# Nanobody replacements at the surface of a RovC-like DNA binding domain

A leucine on a target helix lies at the center of this site, with a lysine, an arginine and an aspartate close by. The target is the T6SS transcription factor RovC-like DNA binding domain-containing protein from Mesorhizobium, possibly a single domain of it, and the binder is a 122-residue nanobody. All structures and binding outcomes here are predictions, with no measurements behind them.

Target sequence: MKYTDVEPGPQDEVPWSERLTAYDKEHFKTYLRFLDASAADASSEEMAQVILGIDPAEEPVRARKAARSHLDRANWMMMTGYSRK

Starting nanobody: EVQLLESGGGEVQPGGSLRLSCAASGFTVSSYLMSWYRQAPGKQREWVSTILRNGFTGYAESVKGRFTISRDNAKNTLYLQMSSLRAEDTAVYYCAKEEYLSPSSPEPYISWGQGTLVTVKP

Structure prediction before any mutation:
């Protein structure tokens, strides 16, 4: 995926923790893209295709799960985890 | 026509501050994801900061705590307030309008400004 060319490629399932992870720091721009697309009412399939490069016609279950995993983490970061004071 | 015009770059001492501006025309800045990127000589362009349509801001780890992105919707202008500047912040800084298009257009579009040079003296 073009926007993540300078970072390690995204995983399907986001590592989950109550604290910021190395994956979160390496892919924070990816999370911002998920938040923007979700605010524009993009579907999980659209987000997986555009942001993660997963073809929903070829891999519909993978696309939906990966997008949901990233969007859930992105929302957590926006509401809780990123507010570094 | 979409245009992004950066200004405010210049030379500064380490520890100094600058405010970059990006005057936008052809669209409303608050209706899009807006970002700053930078490119040092010989390096790839790297993400610096983003402000989402709802006002949420995010920063690359290397600038977090030192840079603040903001916008003024009345002036249709994006800002980057930079403080505690270091030699490694020397780069051309670019304003970017980013769109993530619908399923019919899977490639995201990024519109770039011409850039403004920030030089932090050694």

Numbering is sequential along each chain and follows no antibody scheme. At the start, binder W47, T50, L52 and F56 surround that leucine, target L32. Binder R53 and E98 form salt bridges with target D36 and K29, respectively, and binder Y100 lies against target Y3, R33 and D36.

## Trial 1. G58R/Y100G

Scoring G58R/Y100G suggests far poorer predicted binding than the starting design. In CDR2, G58 only grazes target F28, L32 and Y82, while Y100 in CDR3 supplies packing and a hydrogen bond to target R33. The variant cannot be placed reliably, so crowding by arginine and loss of the ring are only possible causes.

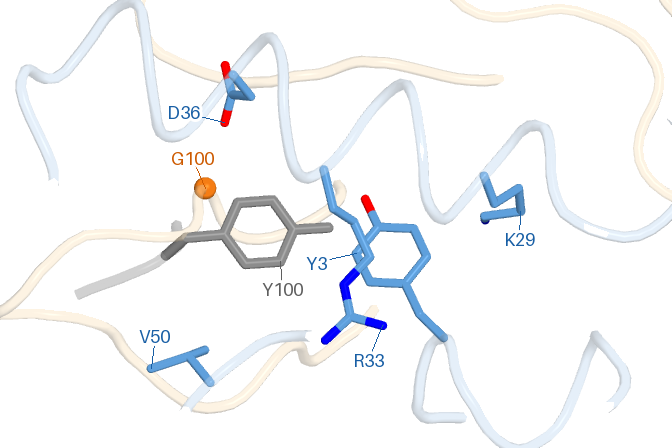
Y100G, with the old side chain gray, the new one orange, and target Y3, K29, R33, D36 and V50 blue. The close-ups each come from a single predicted structure, whose polar contacts are dashed; only those that persist from model to model count as bonds in the text.

## Trial 2. T57R/Y100D

The predicted outcome for T57R/Y100D, against the starting design, is a wash, and the pair is not kept. CDR2 position 57 skims target Y82 with either side chain. D100 gives up the tyrosine's contacts, but binder L33 and E98 now engage target R33, and binder L101 reaches target I51, which may compensate.

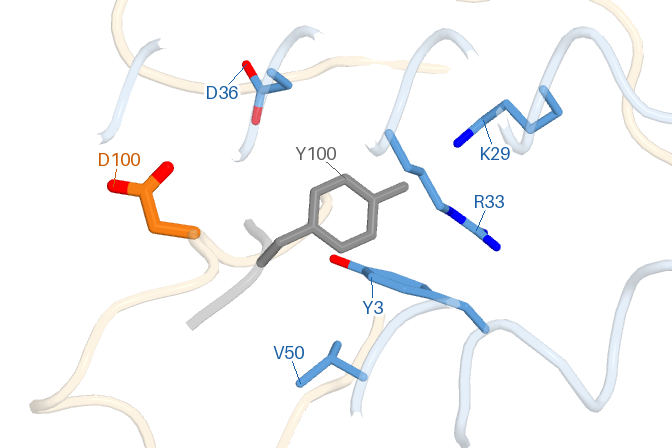
Y100D beside target Y3, K29, R33, D36 and V50.

## Trial 3. L33F/P108K

From what the model predicts, L33F/P108K likely diminishes binding. In CDR1, F33 extends the leucine's contact with target D36 to K29, L32 and R33. In CDR3, however, K108 trades the proline's packing on target Y3 for a place near target R33, where the like charges plausibly repel. Binder Y59 also loses its backbone hydrogen bond to target Y82.

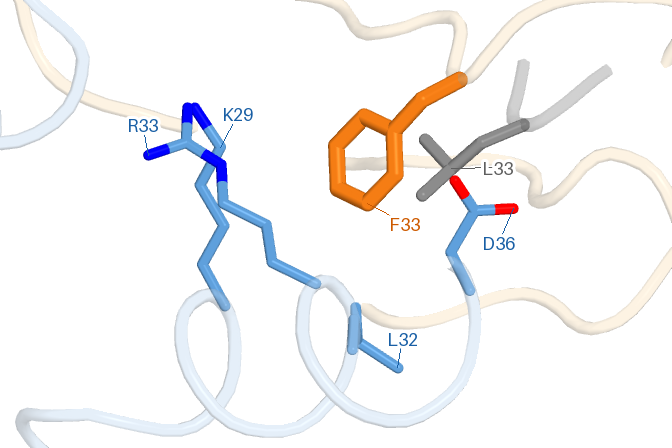
L33F with target K29, L32, R33 and D36.

## Trial 4. G58S/Y100Q

Scoring G58S/Y100Q suggests poorer predicted binding. S58 turns the glycine's marginal contact into packing on target L32 and a hydrogen bond to target S83, while Q100 finds no lasting partner. The nanobody shifts, and its F56 leaves target F28 and L32, a hydrophobic loss that may outweigh the new bond.

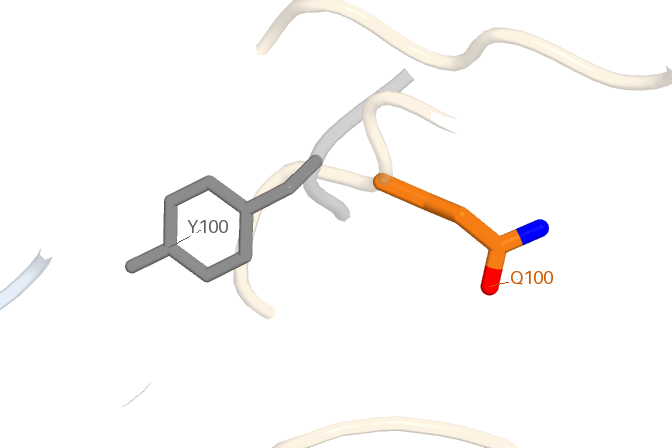
Y100Q, with the old binder superimposed on the new pose.

## Trial 5. G58Y/Y100W

The computed outcome for G58Y/Y100W, relative to the starting design, is a loss. Y58 reaches target L35 and M78, but W100 retains only target R33 among the tyrosine's partners. Again the pose moves and binder F56 leaves target F28 and L32, suggesting that a side chain at position 58 disturbs the seating of CDR2.

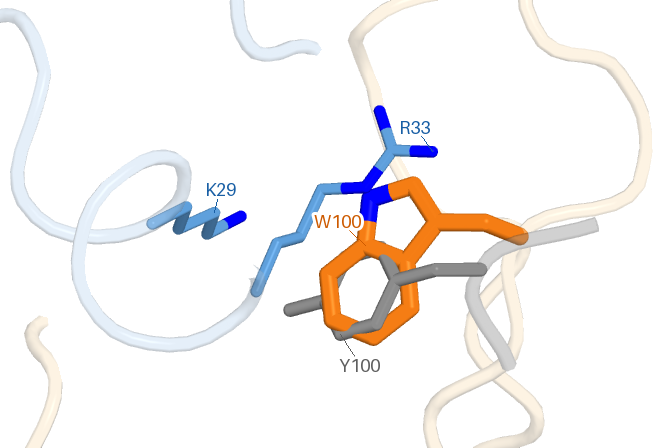
Y100W near target K29 and R33, with the old binder superimposed on the new pose.

## Trial 6. T50R/P108T

As modelled, T50R/P108T likely diminishes binding greatly. T50 in CDR2 rests on target L32 and P108 on target Y3, whereas the variant has no dependable placement. A long, charged arginine probably fits poorly against the leucine, although its effect is not isolated.

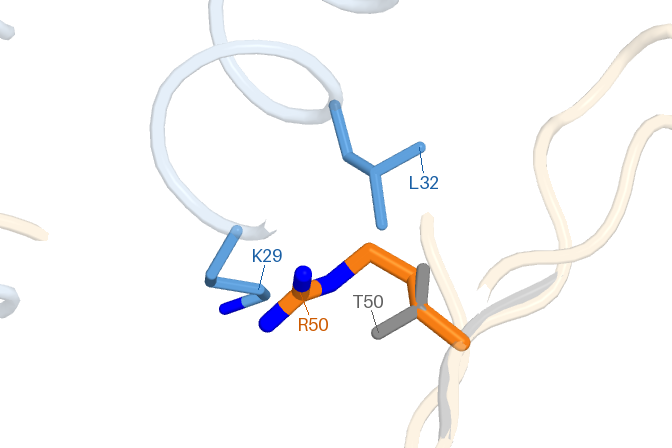
T50R near target K29 and L32, with the variant superimposed on the earlier pose.

## Trial 7. E98Q/Y100F

Scoring E98Q/Y100F suggests much poorer predicted binding. These CDR3 replacements roughly preserve shape, but remove the charge that pairs with target K29 and the hydroxyl available to bond with target R33. Those polar interactions may matter, though no trustworthy pose emerges to show it.

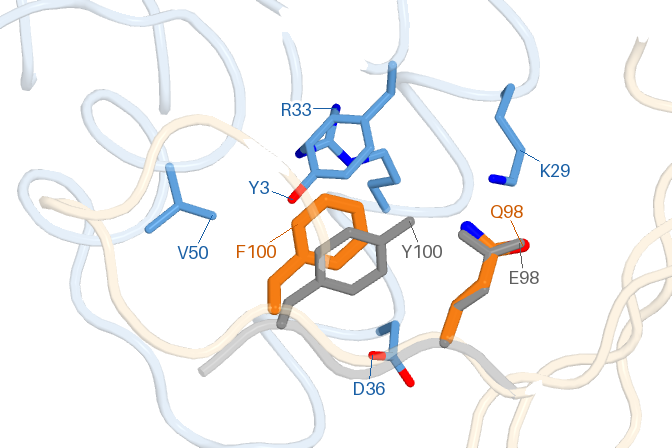
E98Q/Y100F superimposed on the earlier pose, with target Y3, K29, R33, D36 and V50.

## Trial 8. V29I/L33F

The predicted outcome for V29I/L33F, still against the starting design, is a large loss. In CDR1, V29 has no stable target contact and L33 touches target D36. The variant's placement is uncertain, so contacts cannot explain the result. Both trials containing F33 lose, hinting that the ring is too bulky here.

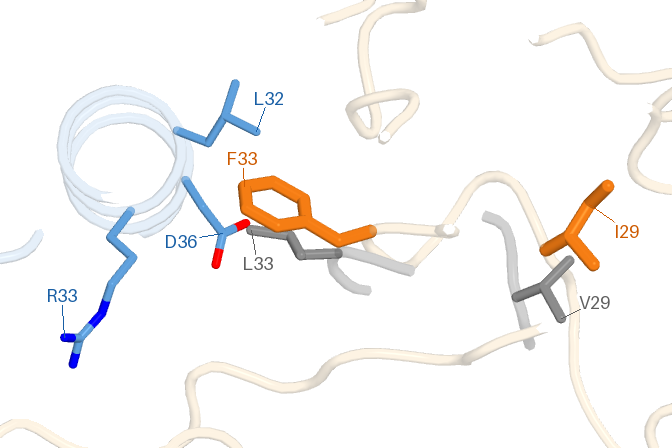
V29I/L33F with target L32, R33 and D36.

## Trial 9. Y100T/S102M

According to the prediction, Y100T/S102M likely enhances binding, and it becomes the best design so far. T100 gives up the ring's contact with target Y3, packs against target R33 and I51, and hydrogen-bonds to target D36. Threonine's methyl and hydroxyl seem suited to this mixed surface. Binder E107 also reaches target K2. CDR3 position 102 has no lasting contact before or after, but an indirect contribution remains possible.

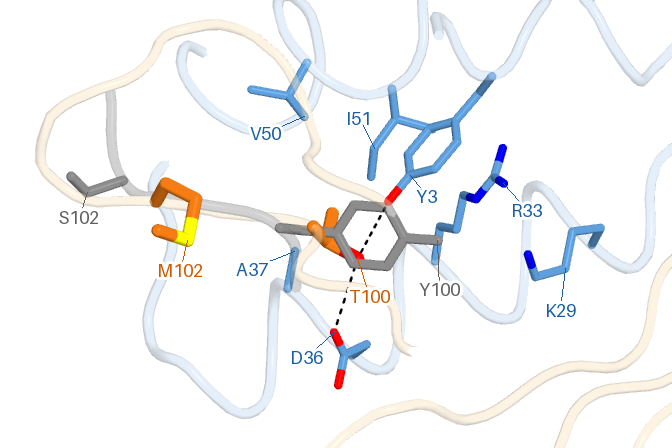
Y100T/S102M with target Y3, K29, R33, D36, A37, V50 and I51.

## Trial 10. L33M/P108I

Scoring L33M/P108I on this new background suggests better predicted binding, and both replacements carry forward. M33 keeps the contact with target D36 and adds K29 and L32, perhaps because an unbranched chain adapts to the helix. I108 covers target R33 and V50, where proline meets Y3 and V50, and binder framework residue W112 takes up target Y3.

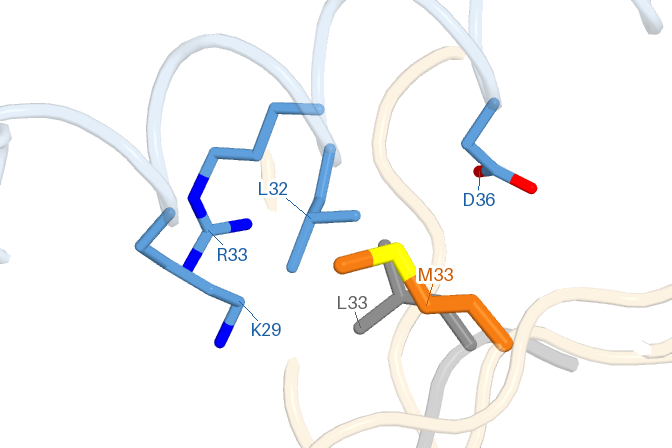
L33M beside target K29, L32, R33 and D36.

## Trial 11. L52F/R53L

The modelled outcome for L52F/R53L, against the best design so far, is a large loss. In CDR2, L52 sits on target L32 and L35, while R53 holds target D36 through a salt bridge and a hydrogen bond to its backbone. The variant yields no reliable complex. Added bulk, lost charge or both could be responsible.

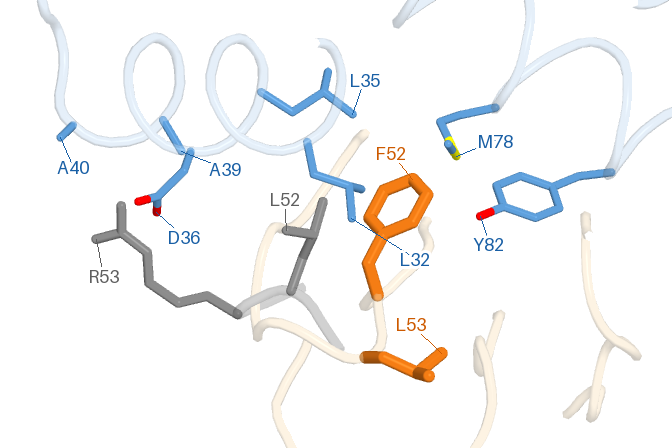
L52F/R53L with target L32, L35, D36, A39, A40, M78 and Y82.

## Trial 12. P106M/S111M

From what the model predicts, P106M/S111M likely has little effect on binding, and it is not retained. In CDR3, M106 broadens the proline's contact with target V50 to include E46 and Q49, while M111 loses the serine's faint contact with target M1. Binder T100 gains a backbone hydrogen bond to target D36, but binder L101 leaves target A37, so the changes may cancel.

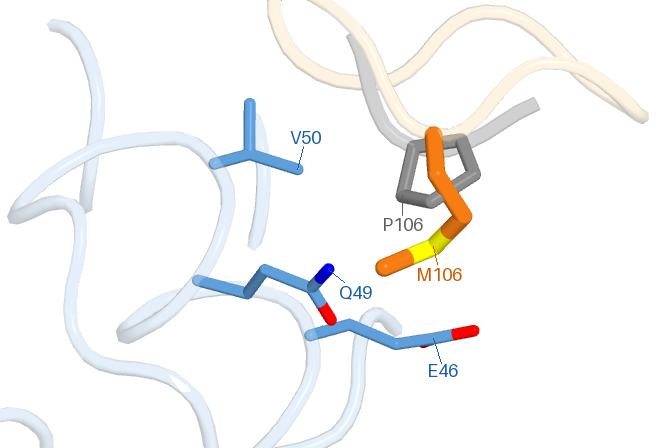
P106M beside target E46, Q49 and V50.

## Trial 13. F56N/L101N

Scoring F56N/L101N suggests poorer predicted binding. F56 in CDR2 covers target F28, L32, M78 and Y82, and L101 in CDR3 covers target A37, A42, E46 and V50. Neither asparagine keeps a steady contact, consistent with small amides being ill suited to these largely nonpolar patches. Binder Y37 gains contacts with target V6 and E7, apparently too little to compensate.

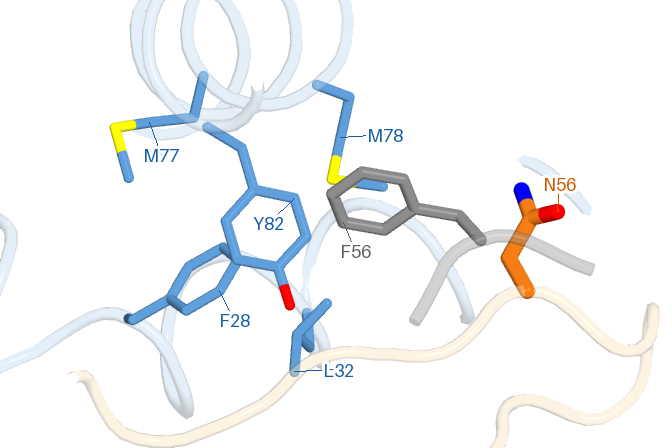
F56N with target F28, L32, M77, M78 and Y82.

## Trial 14. F56Y/I110P

The computed outcome for F56Y/I110P, compared with the best design so far, is a large loss. The pose shifts, Y56 retains only target M78 from the phenylalanine's patch, and P110 in CDR3 loses the isoleucine's packing on target Y3. Binder Y59 and K64 also release target Y82. The hydroxyl may be costly to bury, and proline may distort the loop.

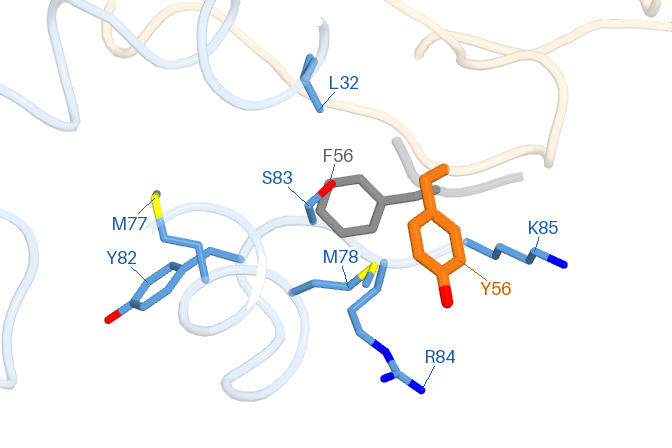
F56Y with target L32, M77, M78, Y82, S83, R84 and K85.

## Trial 15. E107S/Y109T

As modelled, E107S/Y109T likely diminishes binding. Both original CDR3 residues lie against target K2, with E107 forming a salt bridge. S107 merely brushes target V50, and T109 has no stable partner. Losing the lysine is a plausible cause, along with the withdrawal of binder T100 from target R33 and I51.

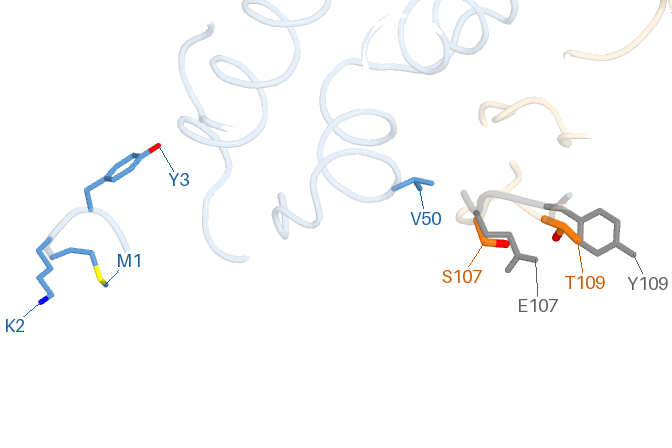
E107S/Y109T with target M1, K2, Y3 and V50.

## Trial 16. E107D/S111A

Scoring E107D/S111A suggests poorer predicted binding. D107 keeps the charge but loses the salt bridge to target K2, which suggests that glutamate's reach matters. A111 gives up only a faint contact with target M1. Farther away, binder M33 leaves target K29 and L32.

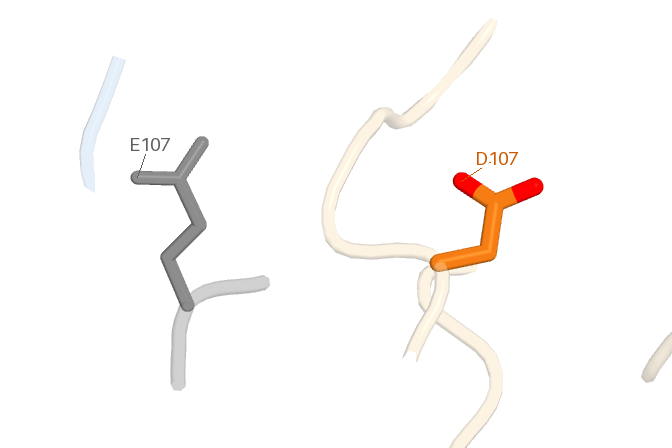
E107D, with the old binder superimposed on the new pose.

## Trial 17. R53K/P106R

The predicted outcome for R53K/P106R, against the best design so far, is a gain, and both replacements are kept. K53 only grazes target D36, giving up the arginine's bonds, while R106 exchanges packing on target V50 for a salt bridge with target E46. Binder F56 also reaches target L35, and binder T100 adds a backbone hydrogen bond to target D36. The new charge pair plausibly helps, but neither replacement is tested alone.

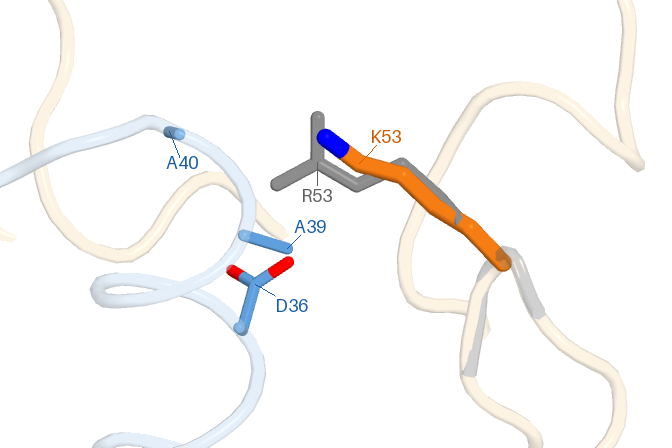
R53K beside target D36, A39 and A40.

## Trial 18. L52N/I110V

According to the prediction, L52N/I110V likely diminishes binding sharply. N52 scarcely reaches target L32, whereas leucine covers both L32 and L35. V110 loses the isoleucine's packing on target Y3 and its backbone-to-backbone hydrogen bond with target M1. Binder W47, F56 and K64 lose contacts too, suggesting that the interface loosens broadly.

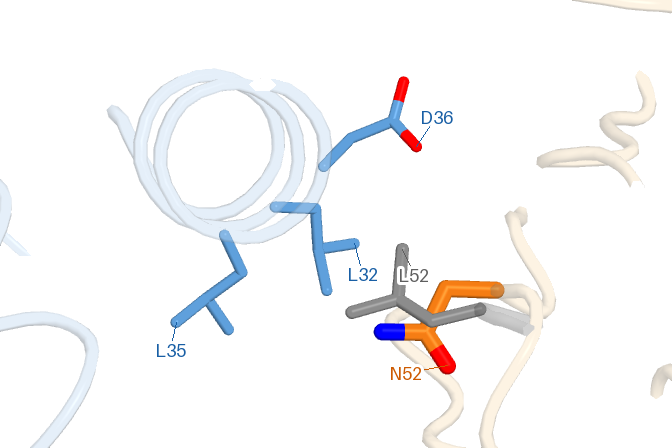
L52N with target L32, L35 and D36.

## The resulting design and the target's preferences

The overall best design comes from trial 17 and carries L33M/R53K/Y100T/S102M/P106R/P108I. It is predicted to bind far better than the start, with a confidently modelled interface.

Final nanobody: EVQLLESGGGEVQPGGSLRLSCAASGFTVSSYMMSWYRQAPGKQREWVSTILKNGFTGYAESVKGRFTISRDNAKNTLYLQMSSLRAEDTAVYYCAKEETLMPSSREIYISWGQGTLVTVKP

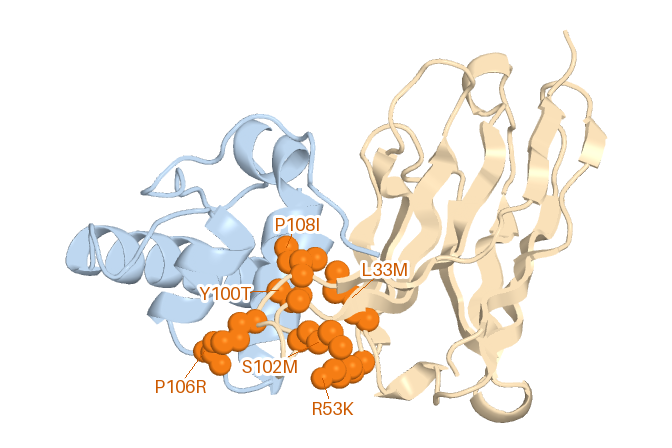
The final complex, with the target pale blue, the binder pale orange, and side chains that differ from the start as orange spheres.

The predictions favor a hydrophobic core in which binder M33, W47, T50, L52 and F56 enclose target L32, with F56 extending to target F28, L35, M78 and Y82. Beside it, they favor a compact hydroxyl-bearing residue, binder T100, at target D36, and aliphatic binder L101 and I108 over target V50. Binder Y109, I110 and W112 hold the target's N-terminal stretch at M1 and Y3.

Around these patches, the favored design pairs long, charged side chains with their opposites: binder E98 with target R33, binder R106 with target E46, and binder E107 with target K2.

Because replacements come in pairs, individual cautions are inferences. In the binder, the predictions disfavor replacing G58, adding polarity at 52, 56 or 101, placing phenylalanine at 33 or 52, introducing positive charge at 50 or 108, neutralizing E98, and shortening E107 or I110.